Engineer: What surface does the binder cover? The target is a type II toxin-antitoxin system RelE/ParE family toxin from Gammaproteobacteria, and the binder is a nanobody.

The target sequence: MTRYRTEYTKRFVKEFKKIDTVHQRVIQKYIEAHINNALNPRLTGKILKGDKAEFIRWRIGDYRLIATIEDDKLLVIALSVGHRKDVYKKF

The starting nanobody: QVQLVESGGGLVQAGGSLRLSCAASGRTDSLLSMGWFRQAPGKEREIVGAIDLITDSTYYADSVRGRVTISRDYAQNTVYLQMNSLKPEDTAVYYCAASSRLFLGVPRRAEDYNYWGQGTQVTVSS

Analyst: It covers a strand near the toxin's N terminus and the helical region that follows, where aromatic and aliphatic side chains lie among charged ones. All structures and outcomes here come from computation, not from measurement. Residues are numbered sequentially along each chain, without an antibody scheme.

Engineer: What does L102M, in the binder's CDR3, do?

Analyst: It makes a poorer predicted binder. L102 rests against the target's aromatic Y8, F12 and F16, whereas the methionine candidate cannot be placed with confidence. A branched leucine may fit these rings better than a flexible, unbranched chain.

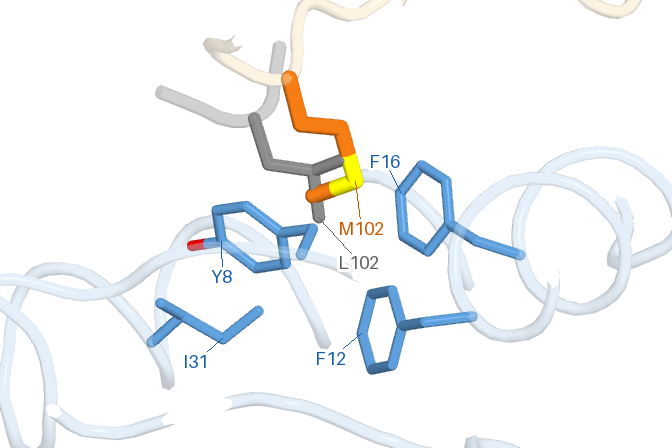
L102M is shown near target Y8, F12 and F16, with the old side chain gray, the new one orange and target residues blue. Only one of the repeated predictions is pictured each time, with dashes for its possible hydrogen bonds; the description keeps to bonds found in a majority of the models.

Engineer: How about R101S with L102V, both in CDR3?

Analyst: The pair is predicted to destabilize the complex. Serine cannot reproduce R101's salt bridge to target E32, and valine has less reach toward the aromatic rings. No reliable pose emerges, and either change could be responsible.

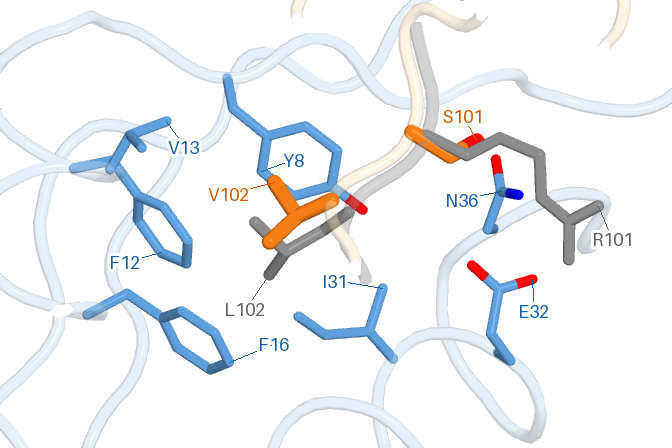
R101S and L102V are overlaid on the earlier pose, near target Y8, F12, F16 and E32.

Engineer: And L102T alone?

Analyst: This is also a poorer predicted binder, with an uncertain placement. Threonine is shorter than leucine and carries a hydroxyl, which probably suits the nonpolar aromatic patch less well.

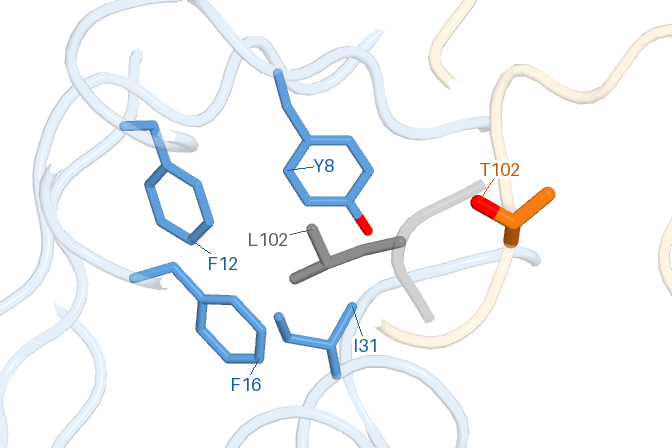
L102T is overlaid on the earlier pose, near target Y8, F12, F16 and I31.

Engineer: What about S30V in CDR1 with A110P in CDR3?

Analyst: That candidate is a better predicted binder and becomes the parent sequence, the best design so far and the basis for comparison. Position 30 lies against target E7 before and after, while 110 has no consistent target contact in either form. Elsewhere, binder F103 gains a backbone hydrogen bond to target K17, and binder R27 no longer sits near the like-charged target K73. Valine may offer more packing surface and proline may stiffen the loop, but their effects cannot be separated.

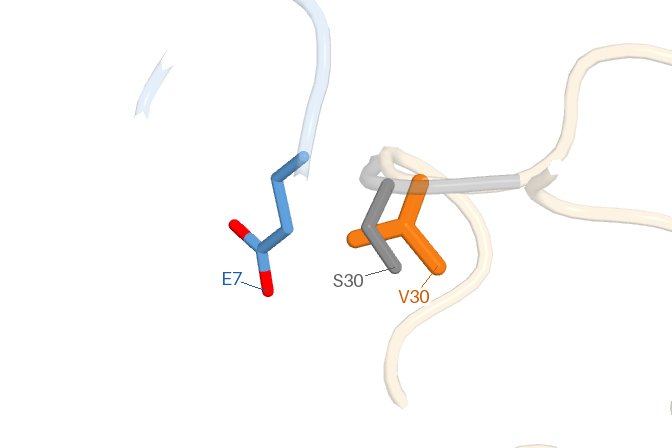
S30V is shown beside target E7.

Engineer: Next is D52Y in CDR2 with S100I in CDR3.

Analyst: Together they are predicted to destabilize the complex. D52 forms a salt bridge with target K17, which tyrosine exchanges for packing against V13 and K17. Position 100 only grazes target Y8 either way. In this pose the charge pair may be worth more than the added packing, although isoleucine could also carry a cost.

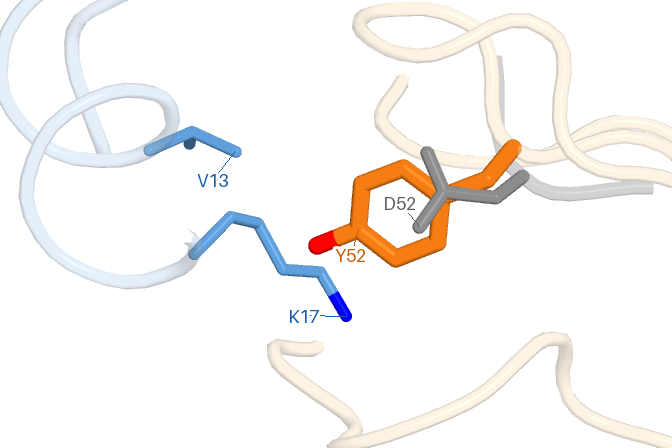
D52Y is shown with target V13 and K17.

Engineer: What happens with T55Q in CDR2?

Analyst: Predicted binding is essentially unchanged, so the parent sequence stays. Glutamine lies against target K17, which threonine only brushes, but the salt bridge from binder R101 to target E32 disappears. The gain and loss may offset each other.

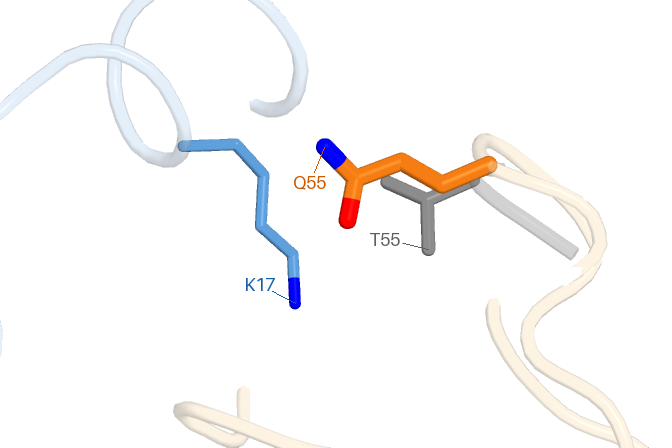
T55Q is shown beside target K17.

Engineer: How does L102F fare?

Analyst: It is a much poorer predicted binder, with no dependable pose. In the parent sequence, L102 contacts the three target rings and makes a backbone hydrogen bond to target Q28. A bulky, rigid phenyl ring may not fit that arrangement, suggesting that shape matters here as well as hydrophobicity.

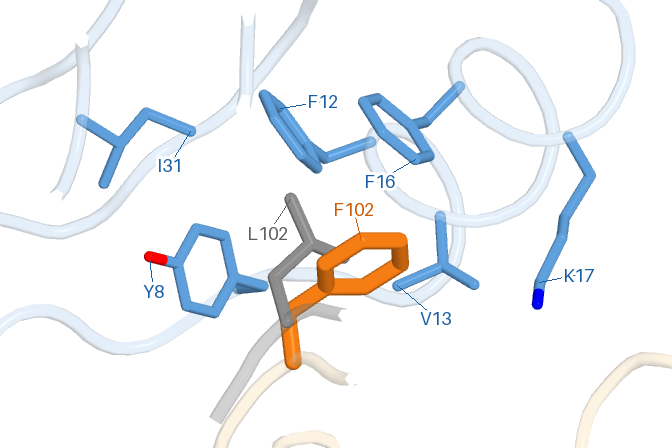
L102F is shown among target Y8, F12, F16 and their neighbors.

Engineer: And D52S with I54A, both in CDR2?

Analyst: These changes are predicted to destabilize the complex greatly. Serine lacks D52's charge for pairing with target K17, and alanine lacks most of the side chain that I54 sets against target V13 and K14. The candidate has no trustworthy placement, plausibly because CDR2 gives up two holds on the helix at once.

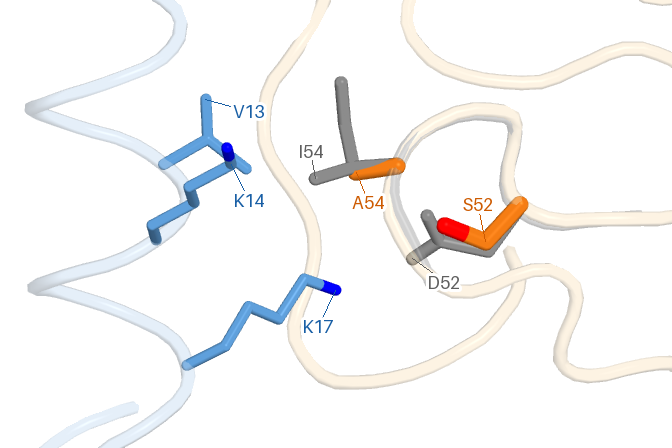
D52S and I54A are overlaid on the earlier pose, near target V13, K14 and K17.

Engineer: What does L32P do in CDR1?

Analyst: The result is a far poorer predicted binder. L32 nestles against target Y8 and V13, and with proline the binding arrangement is unresolved. Proline has less reach and restricts the backbone, so it may disturb both packing and loop shape.

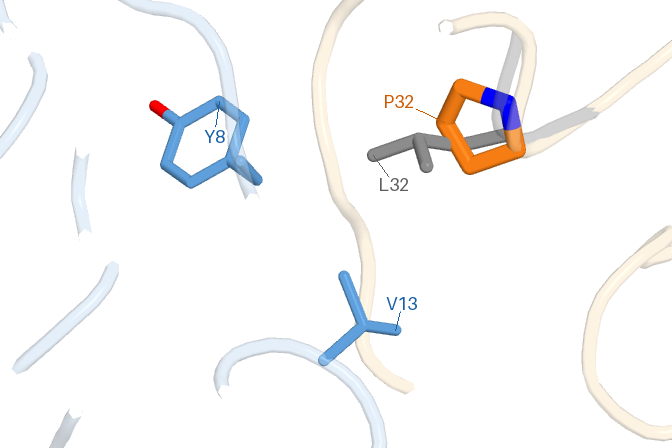
L32P is shown with target Y8 and V13.

Engineer: What about L53F and T58I in CDR2?

Analyst: They are predicted to stabilize the complex, and both enter the parent sequence. Neither original residue contacts the target consistently; afterward F53 just brushes target K17, and I58 still has no regular partner. The pose shifts, however. Binder I54 gains packing with target K17, L102 with Q28, and L104 with F16. Binder L32 and I54 both leave target V13, and D52 loses its salt bridge. The benefit seems to come indirectly from this repositioning, and neither change can take the credit alone.

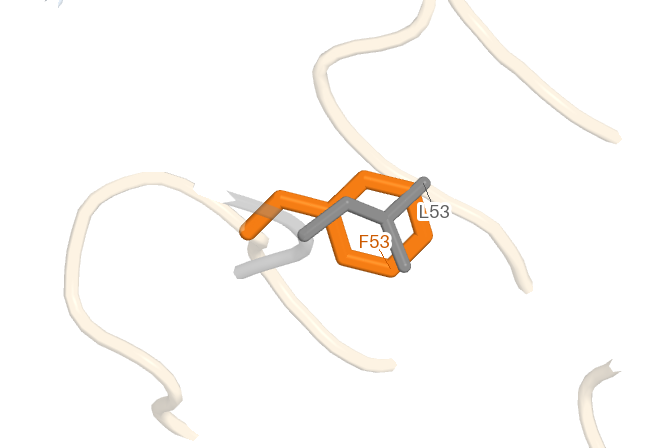
L53F is shown with no target residue close enough to draw.

Engineer: Next is R27K in CDR1 with R101Y in CDR3.

Analyst: That is a much poorer predicted binder, and its position on the target is uncertain. R27 pairs with target E7 while lying near the like-charged R5, and R101 pairs with target E32. Lysine keeps its positive charge but tyrosine does not, so losing the E32 bridge is a plausible cause, though these changes are not tested separately.

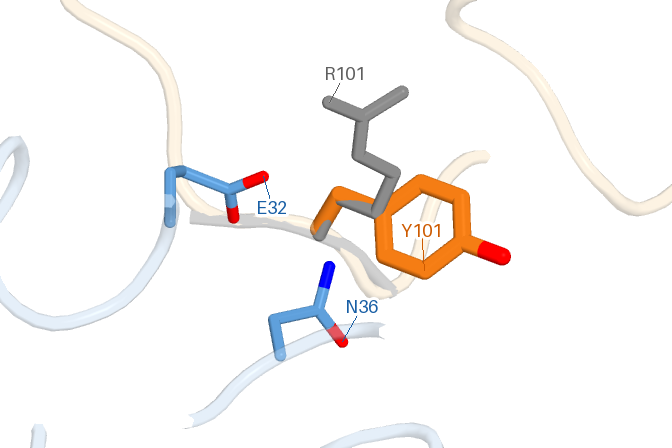
R101Y is overlaid on the earlier pose, near target E32 and N36.

Engineer: How does D52N compare?

Analyst: It gives a better predicted binder and is carried forward. In the shifted pose, neither aspartate nor asparagine contacts the target steadily, so there is no salt bridge left to sacrifice. Binder D29 gains packing with target K10, and binder I54 with target V13 and F16. Removing an unpaired charge may help CDR2 settle, but direct contacts at 52 do not explain the result.

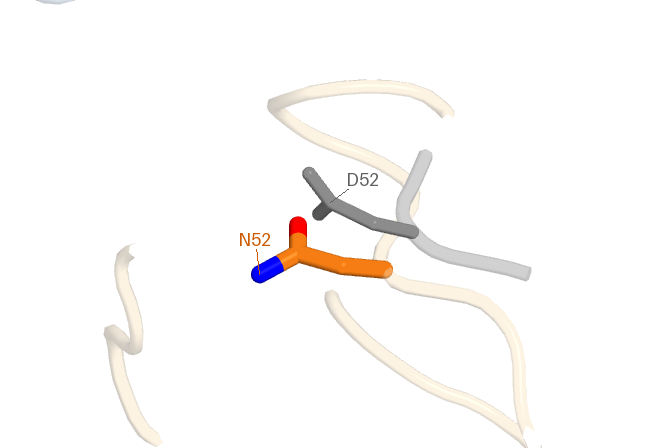
D52N is shown with no target residue near enough to include.

Engineer: And L32V in CDR1?

Analyst: It is predicted to destabilize the complex severely. L32 now rests on target Y8, and the valine candidate yields no convincing pose. Valine is hydrophobic too, but shorter and branched closer to the backbone. Taken with proline, it suggests that leucine's reach matters here.

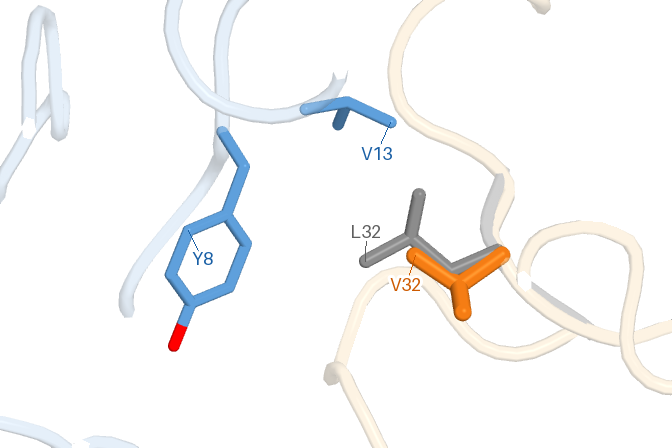
L32V is overlaid on the earlier pose, near target Y8 and V13.

Engineer: What about F53L in CDR2 with L104T in CDR3?

Analyst: This candidate is a poorer predicted binder. L104 lies across target F16, Q24, R25 and Q28, and threonine keeps these partners except R25. Restoring L53 removes the light touch on target K17. Binder L102 gains target F12, but binder D29 loses K10 and I54 loses F16. The smaller, polar threonine probably covers the helical surface less well, although the reversal at 53 may contribute.

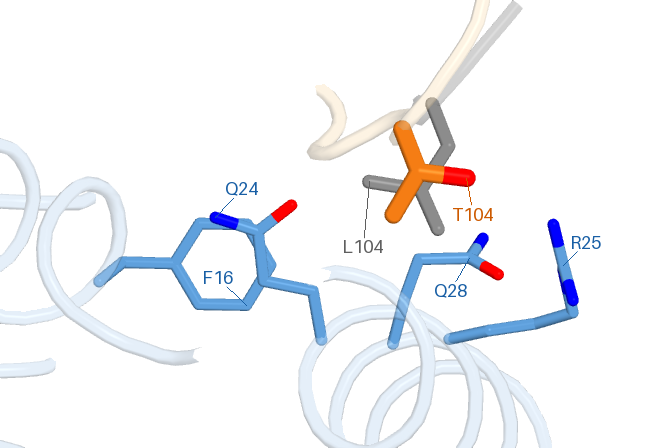
L104T is shown with target F16, Q24, R25 and Q28.

Engineer: What does L102M do in the current parent sequence?

Analyst: Here it makes a far poorer predicted binder. Leucine contacts target Y8, F16 and Q28, with a backbone hydrogen bond to Q28, while methionine again leaves the pose in doubt. The preference for leucine's shape appears to survive the repositioning.

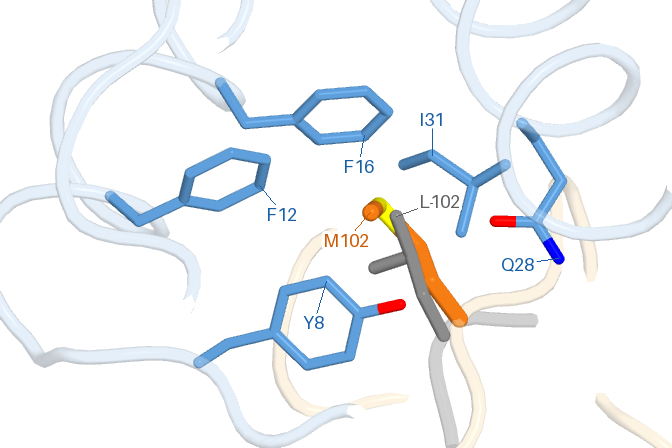
L102M is shown with target Y8, F12, F16 and Q28.

Engineer: And D29V in CDR1?

Analyst: This change is predicted to stabilize the complex and is kept. D29 sits against target K10, whereas V29 lies against target E7, and binder V30 gains packing with target T9 and K10. Binder R27 loses its salt bridge to E7, and I54 its contact with target V13. Removing a negative charge near E7 and adding nonpolar packing may outweigh those losses.

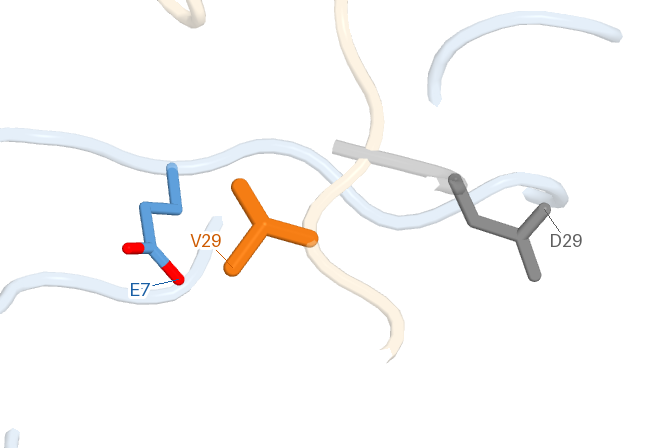
D29V is shown beside target E7, with the earlier binder overlaid on the new pose.

Engineer: Which design is best overall?

Analyst: The one carrying D29V, S30V, D52N, L53F, T58I and A110P. It is a far better predicted binder than the starting nanobody, and its interface is modelled with confidence.

Its sequence: QVQLVESGGGLVQAGGSLRLSCAASGRTVVLLSMGWFRQAPGKEREIVGAINFITDSIYYADSVRGRVTISRDYAQNTVYLQMNSLKPEDTAVYYCAASSRLFLGVPRRPEDYNYWGQGTQVTVSS

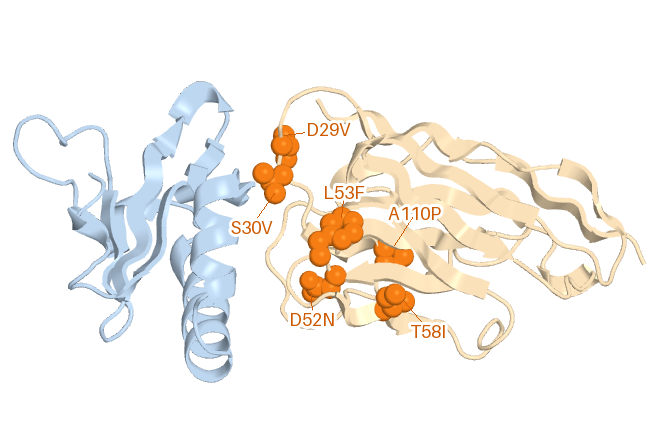
The whole final complex is shown with the target pale blue, the binder pale orange and side chains that differ from the start as orange spheres.

Engineer: So what does this target want from a binder?

Analyst: The predictions favor branched, nonpolar side chains over its aromatic patch. Binder L102 meets target Y8, F16 and Q28, L32 meets Y8, I54 meets F16, and L104 spans F16, Q24, R25 and Q28. They also favor valines at binder 29 and 30, along target E7 to K10, and neutral asparagine at 52 once its salt bridge is gone. Binder R101 keeps a charge pair with target E32, although the evidence for 30, 54, 101 and 104 comes from paired changes.

The predictions argue against methionine, phenylalanine or threonine at 102, and against valine or proline at 32. Candidates that shrink 54 or 104, or remove the charge at 101, also fare worse. Hydrophobicity alone appears insufficient on this surface: the side chain also needs suitable length and shape.